A lysine on one of the helices of a bacterial phosphoribosyltransferase is the landmark of this binding site, offering both a positive charge and a long hydrocarbon stem to pack against. Nearby lie an exposed strand edge and a loop. We follow a 73-residue minibinder against this surface, comparing each variant with the parent, the best design so far. Every structure and every verdict on binding is computed, not measured.

Target: MFYNREDAGQQLAHSLKKYQNKNAIILAVPRGGVPIGKVVAKTLGLPLDIILTKKIGHPGNKEYAIGAVGLDGSYFTKEVDMIPEVYIEQEVENVRAALRHRYEQYMHKKTPLNLHNKTVIIVDDGIATGSTLLATIKIARKKGASSVIIAAPVAPPQAIKKLADAADEVVCLETHPDFNAVGQYYRHFDQVSDEEVSAMLND

Starting binder: MAELVLRNLDDEEFDRAVRVIERVLKENGVESPSLIVGKKGGKYDIELILPYQRNLSDEDLEEIIEEIRRELQ

Folding the sequences together gives this model.
């Protein structure tokens, strides 16, 4: 049981001590990952950025993911070959524009850090299914990351297995086979506002 | 501090290892473990790290690691 995200971040930083002063970048997943990523980055003396990813759904069933888009880079499953190219092009453009707007909202005038040949440590406040983080790993590799680490205070074993297929390592503090929701493992798990995210990233 | 390294686990061995680890650590009141998981050649590796515990000595932590190892045999 973590007291709050800052407490979890302090504990997570301890588990990531081998990356202290390495060629590495902390990428926090907004919004809940930002308070944790900030603590980790400060503790390890590593640069901090955010990573934004959105899955793209099948036109006939939006819950069925056919790919994902980041600020730069994208990937698609084989099913995309059977989908009209105009749908894909429009979805990518719309999603990327929205992600770029969110990045500017949080980061103001800052530009994204260059991931080329970096160890990238992607931090979230917990992992439920891992499907969005799986997409995020693939986007980070497309952006040139040489190594991709997933770090979260809590995750179920099935999510750890899924992410281990794509990441170089998955670092977790607590794993629970009977996992229901991330917030169950925090005493205080308030929603993190956009204003709080922006303040943490620009202080 | 104590460590356990498990290598070349298939899916079923991974699930069992995590279940045993979770149970034994809970029974012994271990706080803030670190679980590091990688996959290579279709098999899983697990590294479990037990950091300094206020109420458990290094010898206690090593005994806990040995309990886990014994149960996984």

That lysine is the target's K161, and it meets F14, D15 and Y44 of the starting binder. The binder's second strand pairs with the target's strand, its L35 and V37 making backbone hydrogen bonds to C172 and V170 respectively.

## Round 1: L35R

With L35R, on the binder's pairing strand, predicted affinity falls. The arginine keeps the backbone bond to the target's C172 and adds packing and a hydrogen bond with T175, while binder K39 loses touch with the target's A164. Burying part of a charged side chain may cost more than the new bond repays.

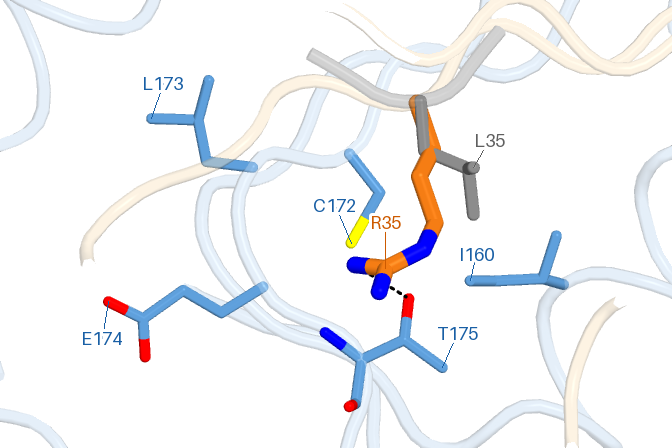
L35R near target I160, C172 and T175, with the old side chain gray, the new one orange and target residues blue. Only one of the repeated predictions is pictured each time, with dashes for its possible hydrogen bonds; some don't hold up in repeat predictions, and the text doesn't count them.

## Round 2: Y44N

Y44N, on the binder's third strand, makes the modelled interaction much weaker. The tyrosine packs against the target's K161 and A164; with asparagine, no reliable pose emerges. A short polar group probably cannot cover that patch as a ring does.

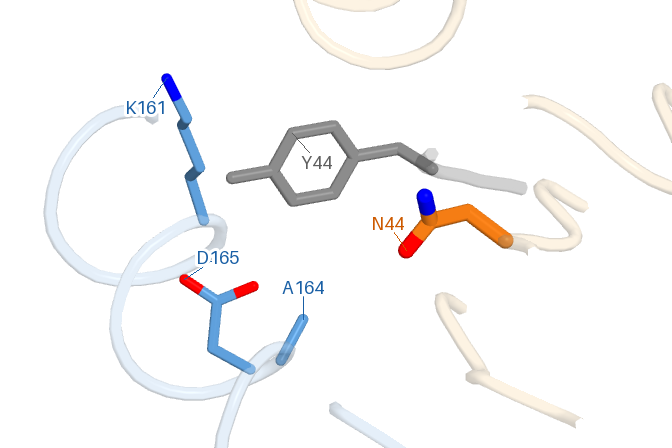
Y44N beside target K161, A164 and D165.

## Round 3: V18N

Predicted affinity is far lower with V18N, in the binder's first helix. Valine rests on the target's P157, whereas the variant cannot be placed with confidence. A proline ring offers an amide nothing to hydrogen-bond with, so a nonpolar partner likely suits it better.

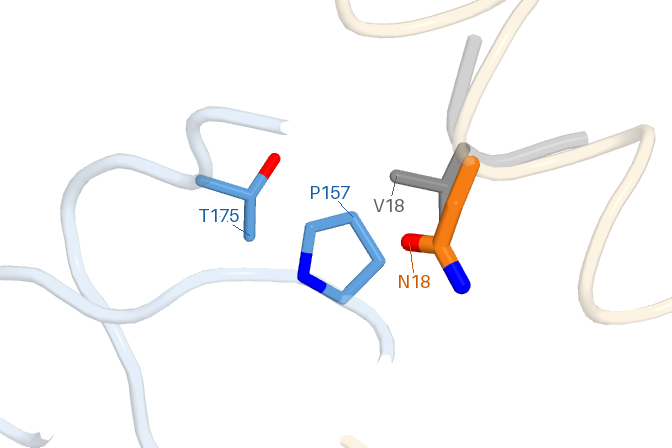
V18N beside target P157 and T175.

## Round 4: S34T

S34T, on the pairing strand, outperforms in silico and becomes the parent. Serine hydrogen-bonds to the target's S15; threonine instead packs on L173 and bonds to its backbone. In the binder's adjoining loop, P33 gains backbone hydrogen bonds with the target's T175, and S32 leaves Q11 for E174, although binder K39 loses some packing. Threonine's branched side chain favors strand geometry, which may help extend the pairing.

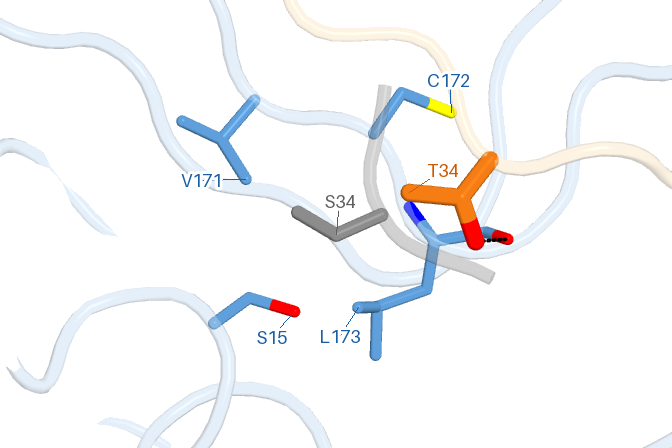
S34T with target S15, V171, C172 and L173.

## Round 5: E22D and L35M

Together, E22D in the first helix and L35M are expected to reduce affinity. Aspartate stays against the target's P177 and adds a hydrogen bond to H176. Methionine keeps the target's C172 and T175 but loses I160, which leucine touches in this parent. Binder P33 also loses its backbone pairing with T175, and binder D11 its salt bridge to K161. Neither mutation can be blamed separately.

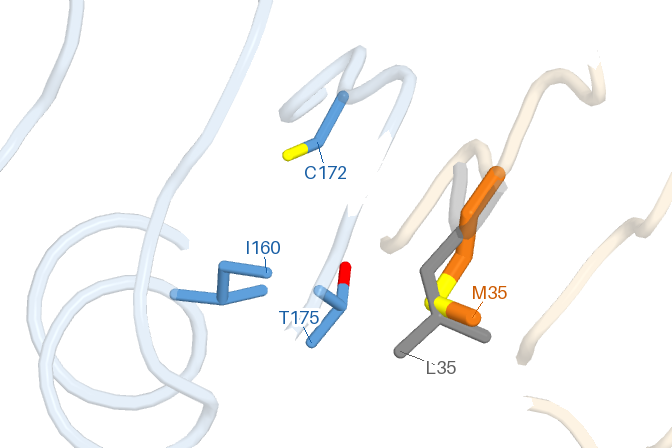
L35M among target I160, C172 and T175.

## Round 6: I36Y

I36Y, midway along the pairing strand, underperforms in silico. Like isoleucine, tyrosine packs on the target's E169 and V171, and it also reaches K18 and the backbone of S15. Yet the binder's P33 pairing and D11 salt bridge are lost. The larger ring may gain local contacts at the expense of the overall fit.

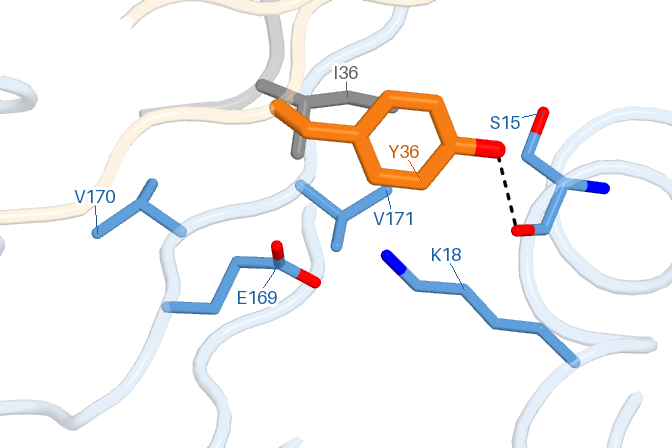
I36Y with target S15, K18, E169, V170 and V171.

## Round 7: L35R

On the parent carrying T34, L35R lowers predicted affinity. The binder shifts, and position 35 gives up the target's I160, T175 and C172 backbone bond to pack and hydrogen-bond at S15. Arginine appears poorly accommodated where leucine sits, this time enough to disturb the strand pairing.

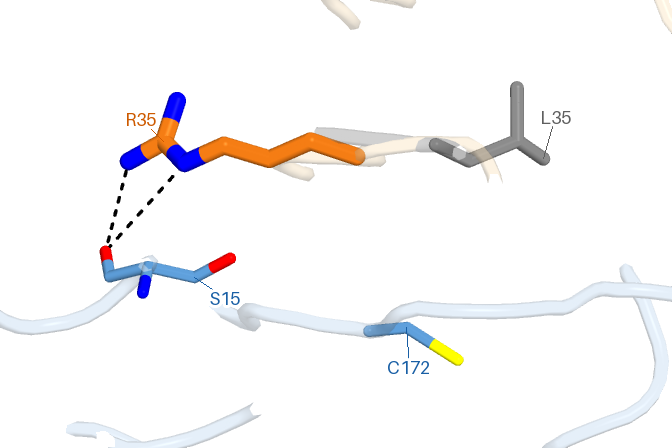
L35R near target S15 and C172, with the old binder laid onto the new pose.

## Round 8: D15N and L35F

The modelled interaction gets much weaker when D15N, in the first helix, is combined with L35F. Neutralizing the aspartate turns its salt bridge with the target's K161 into a hydrogen bond. Phenylalanine keeps the target's C172 and T175 but misses I160, and binder P33 lets go of T175. Lost charge pairing and added bulk could both contribute.

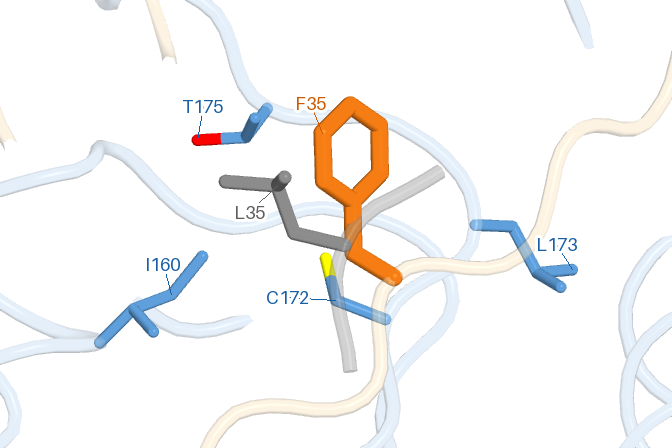
L35F among target I160, C172, L173 and T175.

## Round 9: L35Y

Predicted affinity is lower with L35Y. Tyrosine retains the target's C172 and T175 but not I160, while binder E22 comes off P177 and binder P33 loses its backbone pairing. Every replacement tried for L35 has appeared in a less favored design, suggesting that leucine's compact, branched shape fits best.

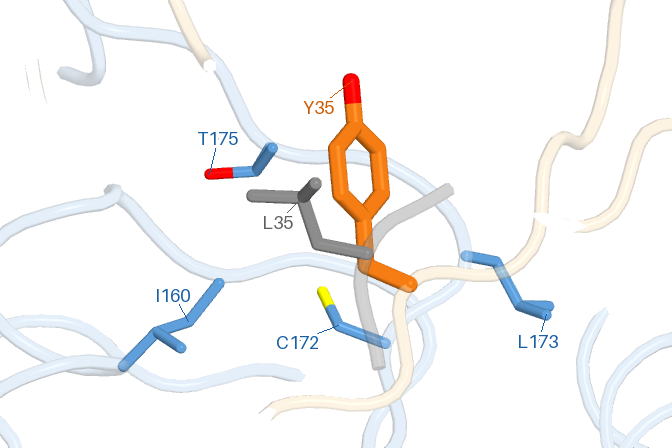
L35Y among target I160, C172, L173 and T175.

## Round 10: P33K

P33K, in the binder's loop, raises predicted affinity and is carried forward. Proline's backbone bonds to the target's T175 give way to a salt bridge between lysine and E174. Binder T34 moves from the target's L173 to S15, and binder E22 gains a hydrogen bond to H176. Complementing the exposed acid seems to outweigh the lost backbone contacts.

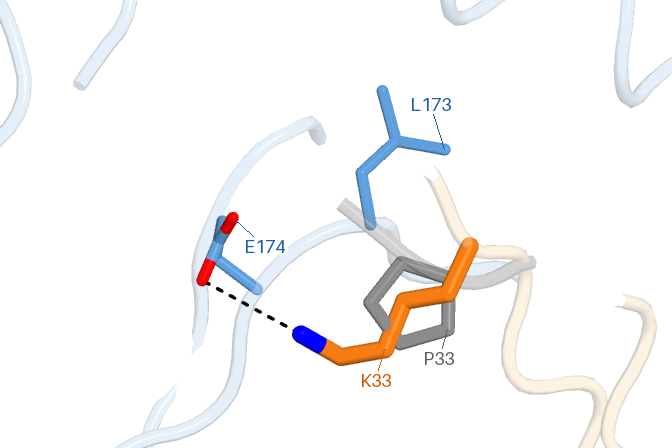
P33K near target L173 and E174, with the old binder laid onto the new pose.

## Round 11: F14D and K39P

F14D in the first helix, with K39P on the pairing strand, underperforms badly in silico. In the parent, F14 packs on the target's K161, while K39 lies against A164 and forms a salt bridge with D165. The variant has no trustworthy pose. Aspartate removes an aromatic surface, and proline removes a charge and may distort the strand; either could be responsible.

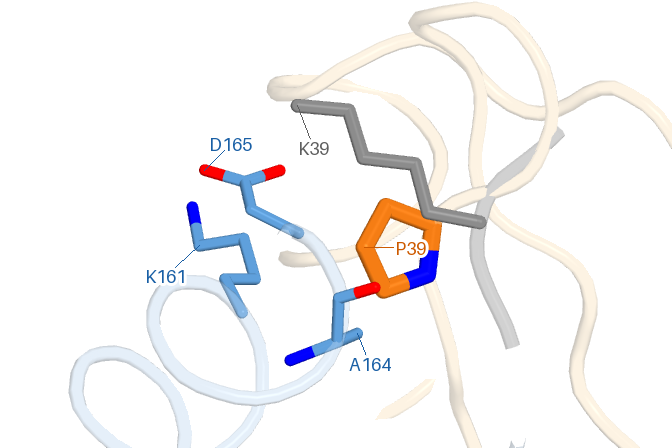
K39P near target K161, A164 and D165, with the variant laid onto the parent's pose.

## Round 12: E22V

The modelled interaction gets stronger with E22V, which joins the parent. Glutamate's hydrogen bond to the target's H176 is replaced by valine packing on T175 and P177. A small nonpolar group plausibly suits the threonine methyl and proline ring, and it avoids stripping water from an acid.

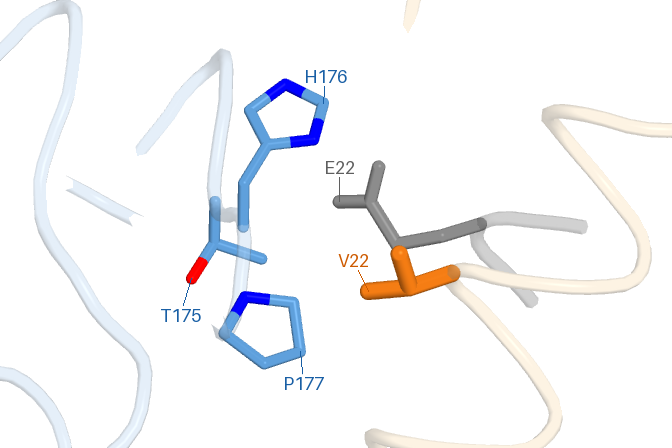
E22V beside target T175, H176 and P177.

## Round 13: F14L

F14L is expected to reduce affinity. Both side chains pack on the target's K161, so the contacts do not explain the difference. A flat ring may simply cover the lysine better.

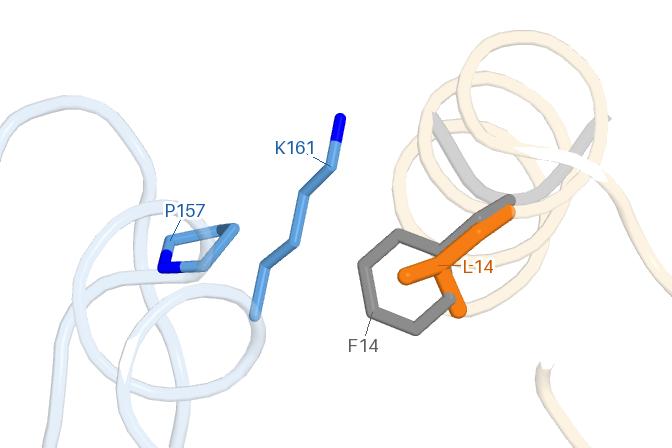
F14L beside target P157 and K161.

## Round 14: K33Y and V37K

Predicted affinity falls sharply with K33Y in the loop and V37K on the pairing strand, and the complex can no longer be modelled confidently. The first removes the charge that pairs with the target's E174. The second puts a charge where valine packs on the target's I160 and bonds to the V170 backbone. Both look costly, but their effects cannot be separated.

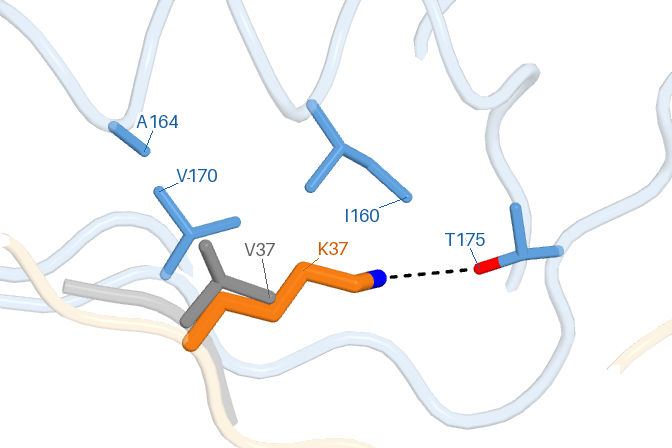
V37K among target I160, A164, V170 and T175.

## Round 15: D11I and V18I

D11I and V18I, both in the first helix, make the modelled interaction weaker. Aspartate packs on the target's K161 and forms a salt bridge with it, whereas I11 only grazes it. I18 packs on the target's P157 as valine does. The lost salt bridge is the more visible explanation, though neither mutation is tested alone.

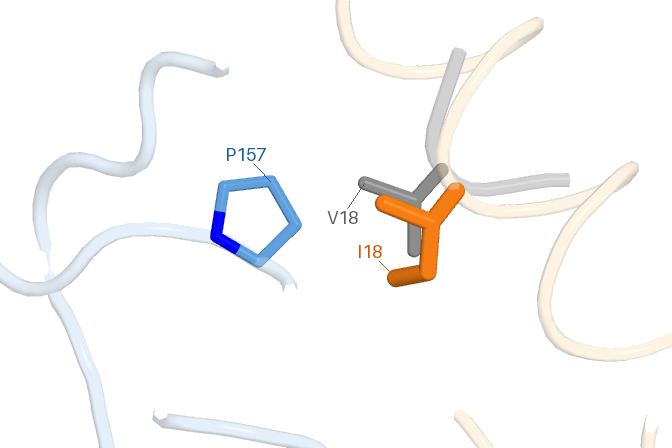
V18I beside target P157.

## Round 16: G38R and Y44F

Predicted affinity rises with G38R on the pairing strand and Y44F on the third strand, and both are kept. Glycine scarcely reaches the target's D168; arginine packs on E169 and forms a salt bridge with it, despite the like charge of the target's K18 nearby. Phenylalanine preserves packing on the target's K161 and A164 but drops the hydrogen bond that tyrosine makes to D165 in this parent. The hydroxyl thus seems dispensable here, although the gain belongs to the pair.

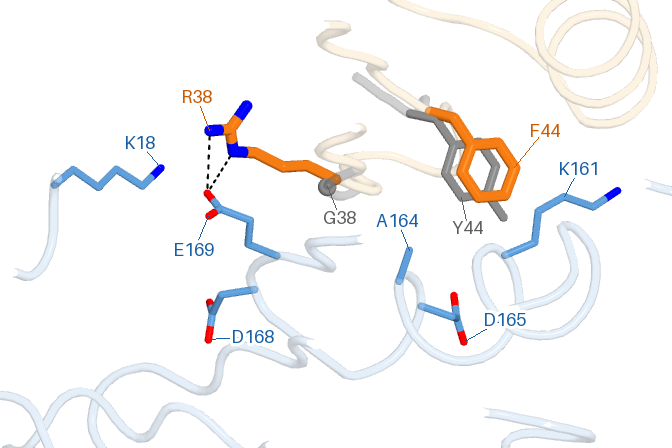
G38R and Y44F with target K18, K161, A164, D165, D168 and E169.

## What the target asks of a binder

The best design carries E22V, P33K, S34T, G38R and Y44F. Its interface is confidently modelled, and its predicted affinity is far higher than that of the starting binder.

Final binder: MAELVLRNLDDEEFDRAVRVIVRVLKENGVESKTLIVRKKGGKFDIELILPYQRNLSDEDLEEIIEEIRRELQ

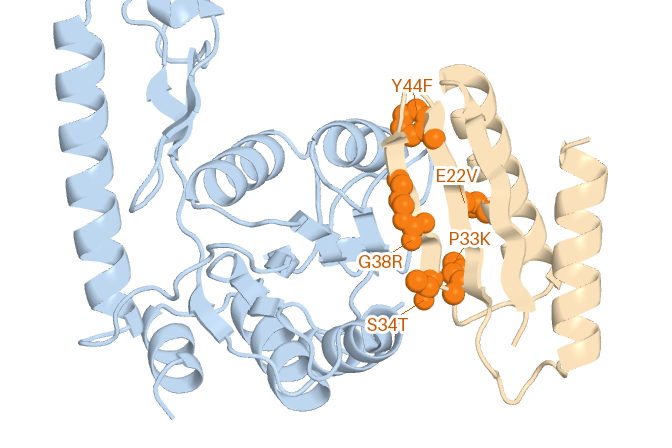
The final complex, with the target pale blue, the binder pale orange and side chains that differ from the start as orange spheres.

The predictions favor a binder strand paired with the target's V170 and C172, carrying threonine at 34 and compact aliphatic side chains at 35, 36 and 37. Around the target's K161, they favor aromatic rings at binder positions 14 and 44 and acids at 11 and 15. Valines at binder positions 18 and 22 suit the target's P157 and P177, and binder K33, R38 and K39 complement the target's E174, E169 and D165. Support for positions 11, 15, 37, 38 and 39 comes only from paired mutations and modelled contacts, so it is less certain.

The predictions argue against arginine or aromatic bulk at binder position 35, tyrosine at 36, a short polar side chain at 18 or 44, and loss of the ring at 14. An extra hydrogen bond is not enough to justify a mutation, since several variants gain one and still fall in predicted affinity.